# Minibinder changes against a C-type lectin domain

The target is a C-type lectin domain-containing protein from Cypriniformes.

Target sequence: KLCCDWSHHHTHLSLFFLLVRQKETWEGALEYCRSHYNDLASLSTADKMNSALLEITQAEYVWTGLRFLAGDWFWVSGDDLDYTAWYQNEQPQCPDRDLRCGALDMQTKLWTHRNCEEKLSFVCQ

Starting binder: MLSDDERIAALKAYLRSRGIDLEPVNPNSPFEREFLLKVADQIEKNPGGDPREIVKRMIEKHYIRQ

The predicted pose of the binder on its target:
Amino acid sequence: KLCCDWSHHHTHLSLFFLLVRQKETWEGALEYCRSHYNDLASLSTADKMNSALLEITQAEYVWTGLRFLAGDWFWVSGDDLDYTAWYQNEQPQCPDRDLRCGALDMQTKLWTHRNCEEKLSFVCQ
Amino acid sequence: MLSDDERIAALKAYLRSRGIDLEPVNPNSPFEREFLLKVADQIEKNPGGDPREIVKRMIEKHYIRQ
Repeated sequence: KLCCDWSHHHTHLSLFFLLVRQKETWEGALEYCRSHYNDLASLSTADKMNSALLEITQAEYVWTGLRFLAGDWFWVSGDDLDYTAWYQNEQPQCPDRDLRCGALDMQTKLWTHRNCEEKLSFVCQ
Repeated sequence: MLSDDERIAALKAYLRSRGIDLEPVNPNSPFEREFLLKVADQIEKNPGGDPREIVKRMIEKHYIRQ
């Protein structure tokens, strides 16, 4: 009997966030990120928020992977929506029909909801 | 026989009557149009099913990355 302490650990570095300055609708941003990278960014923890904020320069708003459909906000990545950073510390419960896509407001450094057809820069992960 | 556009309009009206609002899902976007047609298919195949559960399941399958 010999010491068998081989451990298999695949620790991937955290996904890096990438600012894409090309302005797209929310769906255009989603398609772009899923085609060229992994996904539209999920800012689902304070660490992820801080990492994303370091990468975003010279933008007023950027799309994130936050979407409202059928009564619920969710991250398209499937991340839990436990951590939140909504402006005014209030999750929109019944956002207007055309304000159902989530963005990061770079003036406040908080989440806001905007018209999904608006063309904004965006963050991929 | 309803066209795909007619099926989508009927779906949105039906879901709205049941308190389920899918706006602003865009039927002119290929990704979102595919979602709408898949939901319509599932509701047509499951007439006794709960549309809110069907929609939630389809959102998970279509929008959320595996």

All structures and binding changes here are computed rather than measured, and reflect how a prediction model judges each variant's interface.

## The binder's C-terminal end

The first mutant combines L22R, Y63F and R65Q. Binder L22, in a loop, only grazes target L69 and A70. Y63, in helix 3, rests on target L69 and F74 and makes a backbone hydrogen bond to R34. R65, in the tail, lies against the like-charged target R34 and hydrogen-bonds to the backbones of N38 and V76. The modelled interface deteriorates sharply. The binder can no longer be placed reliably, and no single change can be blamed.

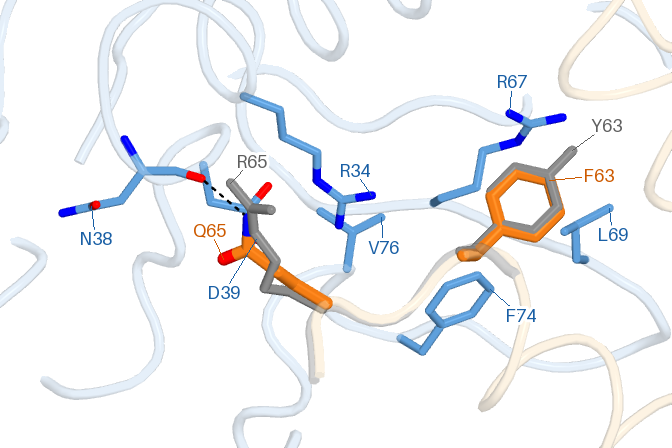
R65Q and Y63F near target R34, N38, L69, F74 and V76, with old side chains in gray, new ones in orange and target residues in blue. These views use one predicted model apiece and draw its polar contacts as dashes; a bond that most other predictions lack is treated as absent in the text.

The starting binder remains the parent sequence for I64V, which shortens a tail residue lying on target F74. The predicted effect is neutral, and the change is not kept. Valine still reaches F74, while binder E32 gains contact with target E27 and binder R65 with target S77. A smaller hydrophobic side chain seems sufficient here.

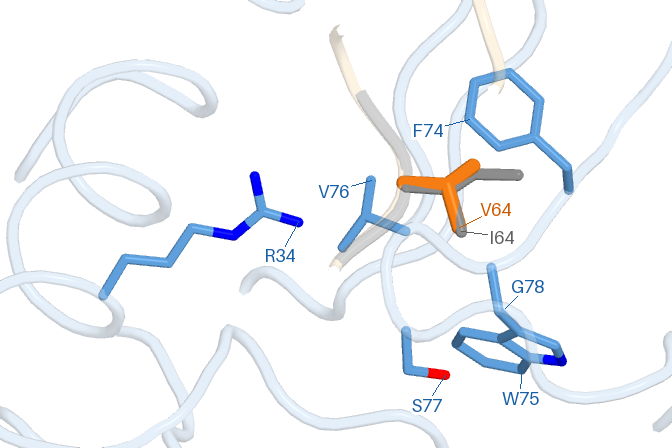
I64V with target R34, F74, V76 and S77.

R65K replaces the arginine that sits beside target R34 and bonds to the backbones of N38 and V76. The modelled interface is essentially unchanged, so arginine stays. Lysine keeps the backbone bonds and leaves R34 for target N38 and D39. Relieving the like-charge pairing may simply offset the contact lost with R34.

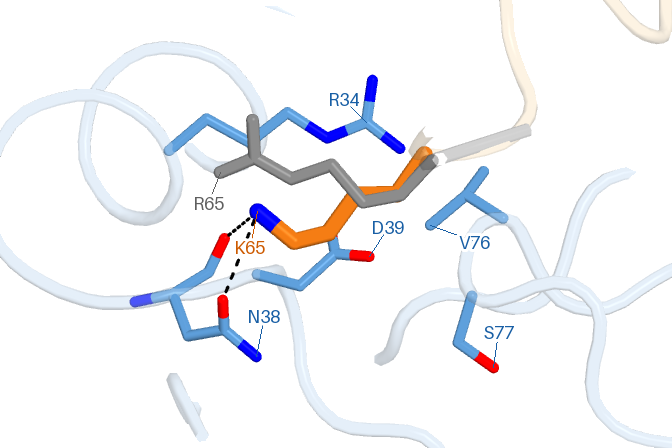
R65K with target R34, N38, D39 and V76.

## Helix 1

R16Q removes a positive charge that sits close to target R97. No real change in affinity is expected, and the parent sequence stands. Glutamine only brushes R97, which suggests that any repulsion here costs little.

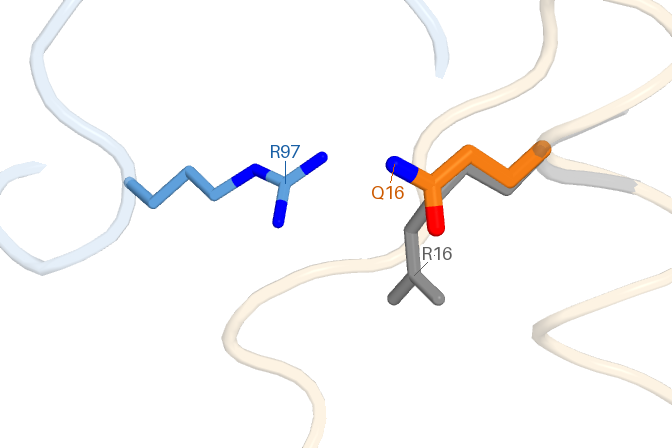
R16Q with target R97.

## Helix 3 and the tail

I59L changes the shape of a helix 3 side chain that lies across L69 and F74, on the target's strands. This mutant is a poorer predicted binder and is dropped. Leucine touches the same residues, so the contacts alone do not explain the decline. Isoleucine branches at the beta carbon, next to the backbone, and that shape may fit better.

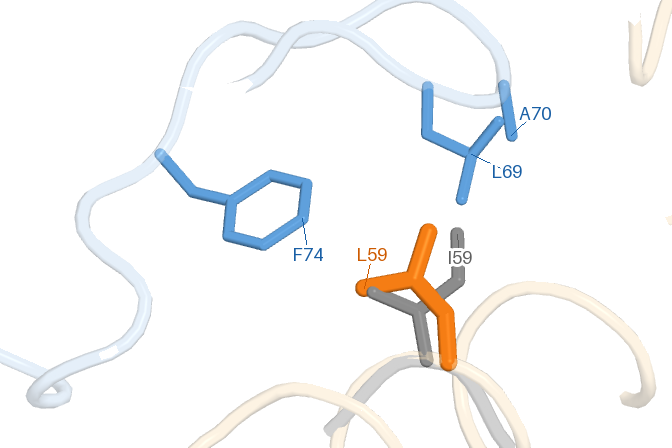
I59L with target L69, A70 and F74.

I59V trims the same isoleucine over target L69 and F74. The modelled interface holds steady, and the parent sequence is retained. Valine keeps both contacts and is also beta-branched, supporting the idea that shape matters more than size here.

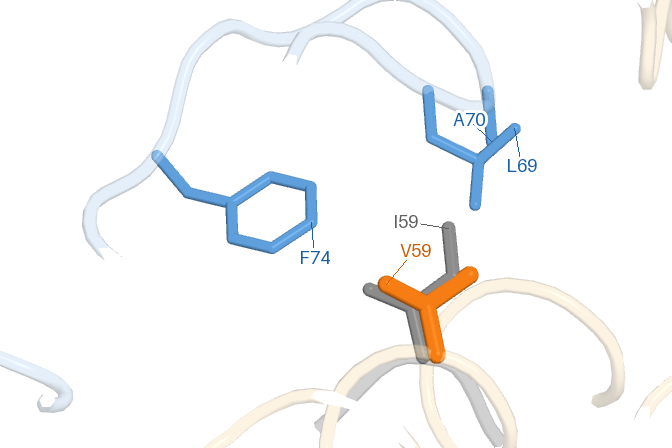
I59V with target L69, A70 and F74.

I64S puts a small polar residue in place of the isoleucine on target F74. The predicted effect is strongly negative, and the mutant is discarded. No dependable arrangement of the complex emerges. Since valine is tolerated, the likely problem is the loss of hydrophobic cover for the F74 ring.

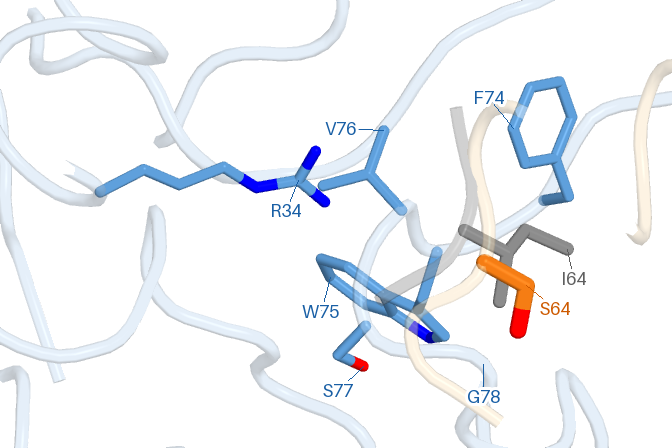
I64S with target F74, W75 and V76.

Y63V removes the aromatic ring that meets target L69 and F74, at a position whose backbone bonds to R34. This is expected to reduce affinity greatly, so tyrosine stays. The model finds no convincing placement for the binder. Valine is hydrophobic, but probably too short to fill the space that tyrosine occupies.

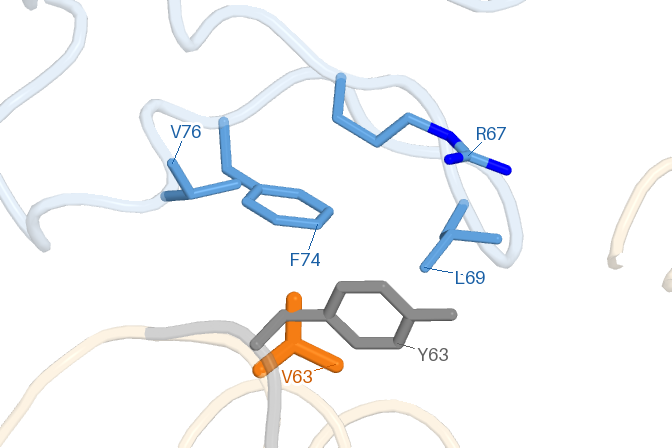
Y63V with target R67, L69, F74 and V76.

The next mutant carries G49A, M58Q and R65K. Binder G49, in a loop, and M58, in helix 3, have no lasting contact with the target, whereas R65 meets target R34, N38 and V76. Predicted binding is about the same, and none of the changes is adopted. A49 and Q58 also stay clear of the target, and K65 behaves as it does alone, consistent with little having changed at the interface.

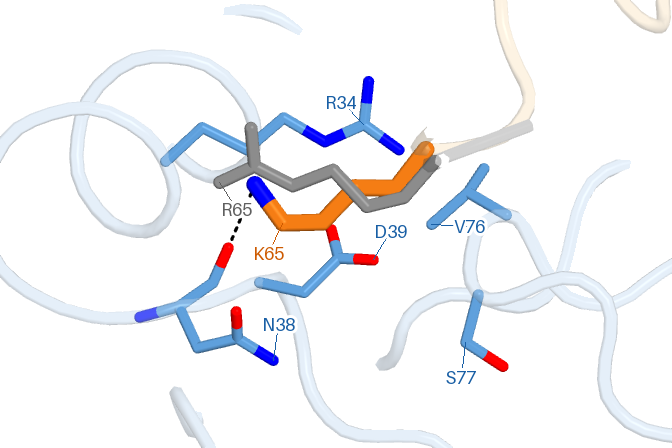
R65K with target R34, N38, D39 and V76.

## The loop before helix 2, and helix 3

S29R, R52G and V55W come together. Binder S29, in the loop, hydrogen-bonds to target E27, while R52 and V55 in helix 3 lightly touch target A70. The modelled interface deteriorates, leaving the parent sequence in place. R29 contacts target T25 and E27 and forms a salt bridge with E117, W55 leans on A70, and G52 has no steady contact. Meanwhile, binder E23 loses its backbone bond to target R100, and binder V25 comes off target L69. The bulkier residues may displace the loop, or glycine may weaken the helix, but their effects cannot be separated.

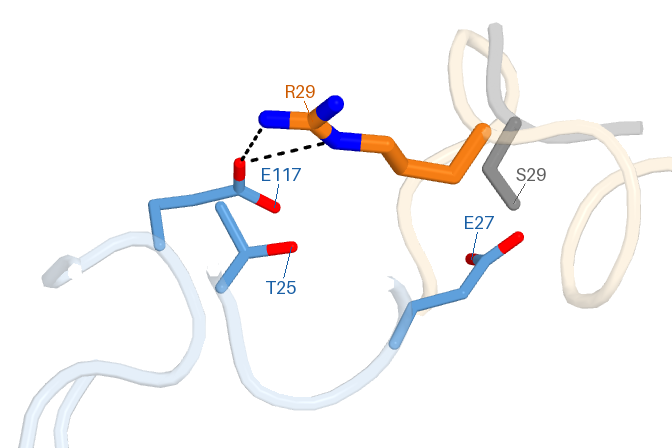
S29R with target T25, E27 and E117.

P24S replaces a loop proline that rests against target R100. The modelled interface improves, and this mutant becomes the parent sequence. Serine keeps the R100 contact and hydrogen-bonds to target R67 through both side chain and backbone. Binder E32 also gains contact with target E27, although the E23 bond to R100 and the V25 contact with L69 disappear. A small hydroxyl suits the arginine's hydrogen-bond donors, and removing the proline ring may let the backbone turn toward R67.

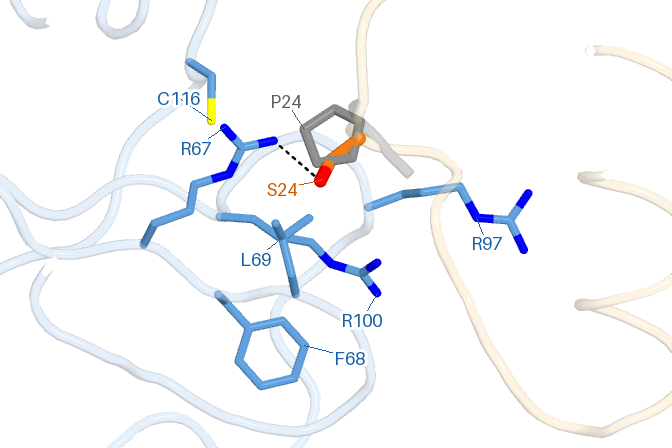
P24S with target R67, L69, R97 and R100.

I59L is now tried alongside S24, again replacing the isoleucine on target L69 and F74. The predicted effect is negative, and isoleucine stays. Leucine makes the same contacts as before, and the repeat strengthens the inference that this site prefers beta branching.

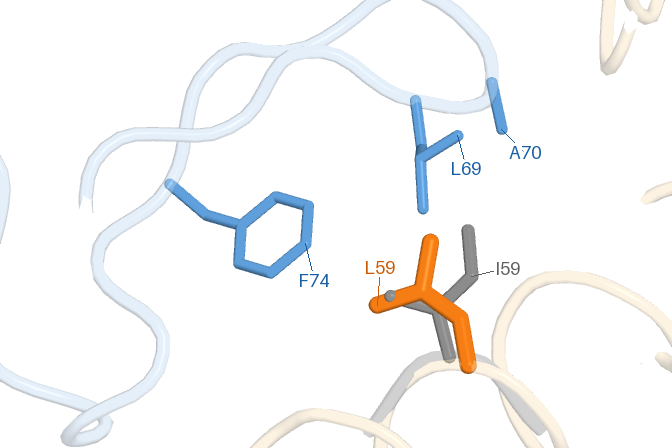
I59L with target L69, A70 and F74.

## Helix 2

E32G removes a glutamate that forms a salt bridge with target R67 but also presses against the like-charged target E27. The change is expected to enhance affinity and joins P24S in the parent sequence. Glycine only skims E27. Binder F31 gains contact with target E31, while losing a backbone hydrogen bond to E27. Relief from charge repulsion and crowding probably outweighs the lost salt bridge, perhaps because binder S24 already engages R67.

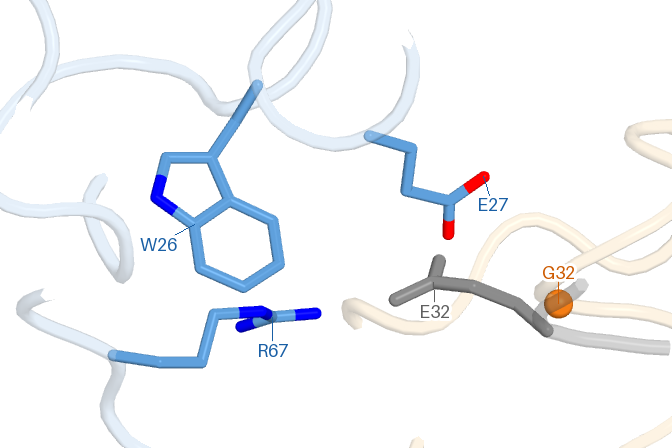
E32G with target W26, E27 and R67.

## The loop after helix 1, and the C-terminal end

D21S replaces a loop aspartate that forms a salt bridge with target R100. The predicted effect is negligible, so aspartate is kept. Serine hydrogen-bonds to R100 instead, suggesting that a neutral polar partner can serve about as well as a charged one.

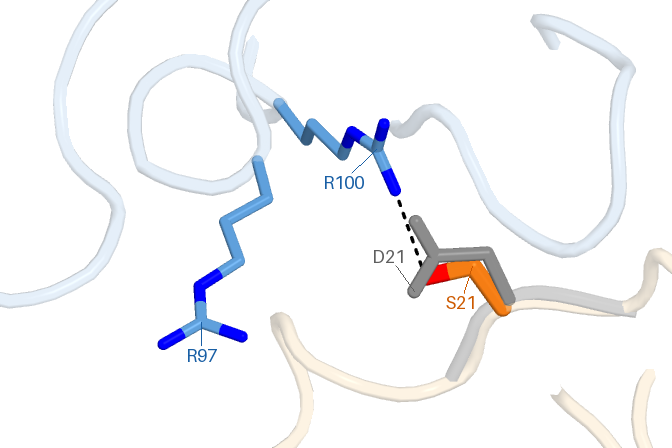
D21S with target R97 and R100.

I59V, Y63F and I64L alter the hydrophobic cluster together. In the parent sequence, I59 touches target L69 and F74, and I64 touches F74. Y63 now meets target W26 as well as L69 and F74, and retains its backbone bond to R34. This mutant is a far poorer predicted binder and is set aside. All those contacts persist, L64 also reaches target V76, and binder D21 gains contact with target R100, so the contacts offer no explanation. I59V was neutral alone, which casts suspicion on the missing tyrosine hydroxyl, the leucine's shape or the combination.

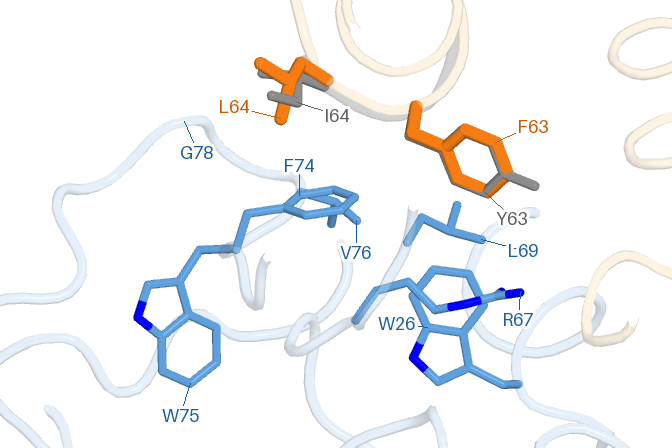
Y63F and I64L with target W26, L69, F74 and V76.

Another mutant combines E23Y, S24R and Y63R. Binder E23 lies against target R97, S24 bonds to R67 and touches R100, and Y63 covers W26, L69 and F74. A large drop in affinity is expected, and the parent sequence is unchanged. The position of the binder becomes uncertain. R24 would bring positive charge among the target's arginines, R63 would put it on a hydrophobic patch, and Y23 removes an acid near R97. Any of these could contribute.

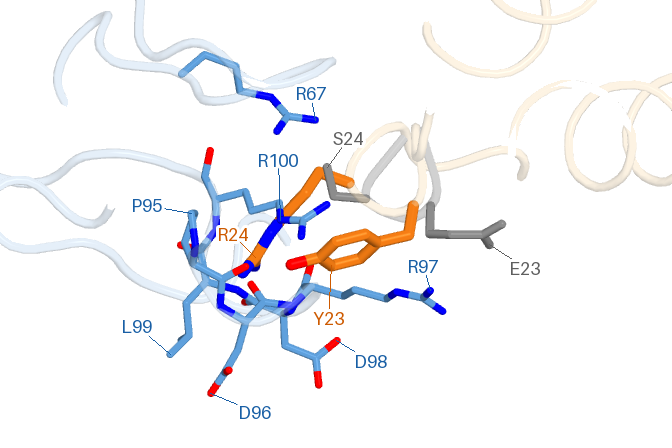
S24R and E23Y, overlaid on the parent's structure, with target R67, R97 and R100.

## The loop before helix 2, helix 3 and the tail

S29G, M58Q and I64V are made together. Binder S29 hydrogen-bonds to target E27, M58 has no stable target contact, and I64 sits on target F74. The predicted effect is positive, and all three changes are carried forward. G29 hardly reaches E27, Q58 stays away from the target, and V64 keeps F74. Binder P30 now settles against target E27 and E31, and D21 gains a backbone bond to target R100. Glycine may let the loop approach the target's helix more closely. M58Q and I64V each appeared in neutral mutants earlier, but S29G is never tested alone, so the credit remains shared.

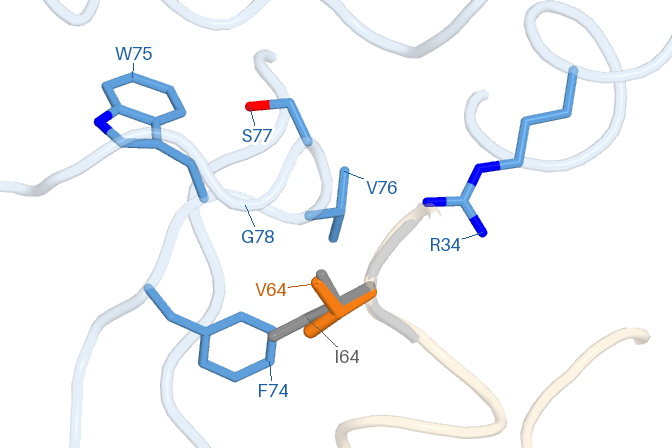
I64V with target R34, F74, V76 and S77.

## The whole interface

The best design carries P24S, S29G, E32G, M58Q and I64V. It is a far better predicted binder than the start, and its interface is modelled with confidence.

Final binder: MLSDDERIAALKAYLRSRGIDLESVNPNGPFGREFLLKVADQIEKNPGGDPREIVKRQIEKHYVRQ

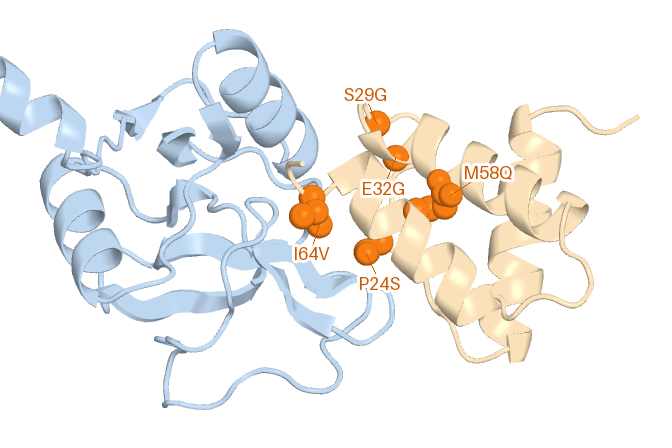
The final complex, with the target in pale blue, the binder in pale orange and side chains that differ from the start as orange spheres.

The predictions favor well-fitted hydrophobic cover for target L69 and F74, supplied by isoleucine or valine at binder positions 59 and 64 and tyrosine at 63. In the final model, Y63 also touches target W26 and hydrogen-bonds to E27. Leucine at 59, valine at 63 and serine at 64 are best avoided, and phenylalanine at 63 appears only in combinations that fare poorly. Position 65 accepts arginine or lysine, both bonding to the backbones of target N38 and V76.

Facing target R67, R97 and R100, the predictions favor small polar or acidic side chains: serine at 24, and aspartate or serine at 21. Beside target E27, they favor glycine over glutamate at 32, and possibly glycine at 29, with binder P30 and F31 lying against the target's helix. A negative charge crowded against E27 appears best avoided, even at the price of a salt bridge.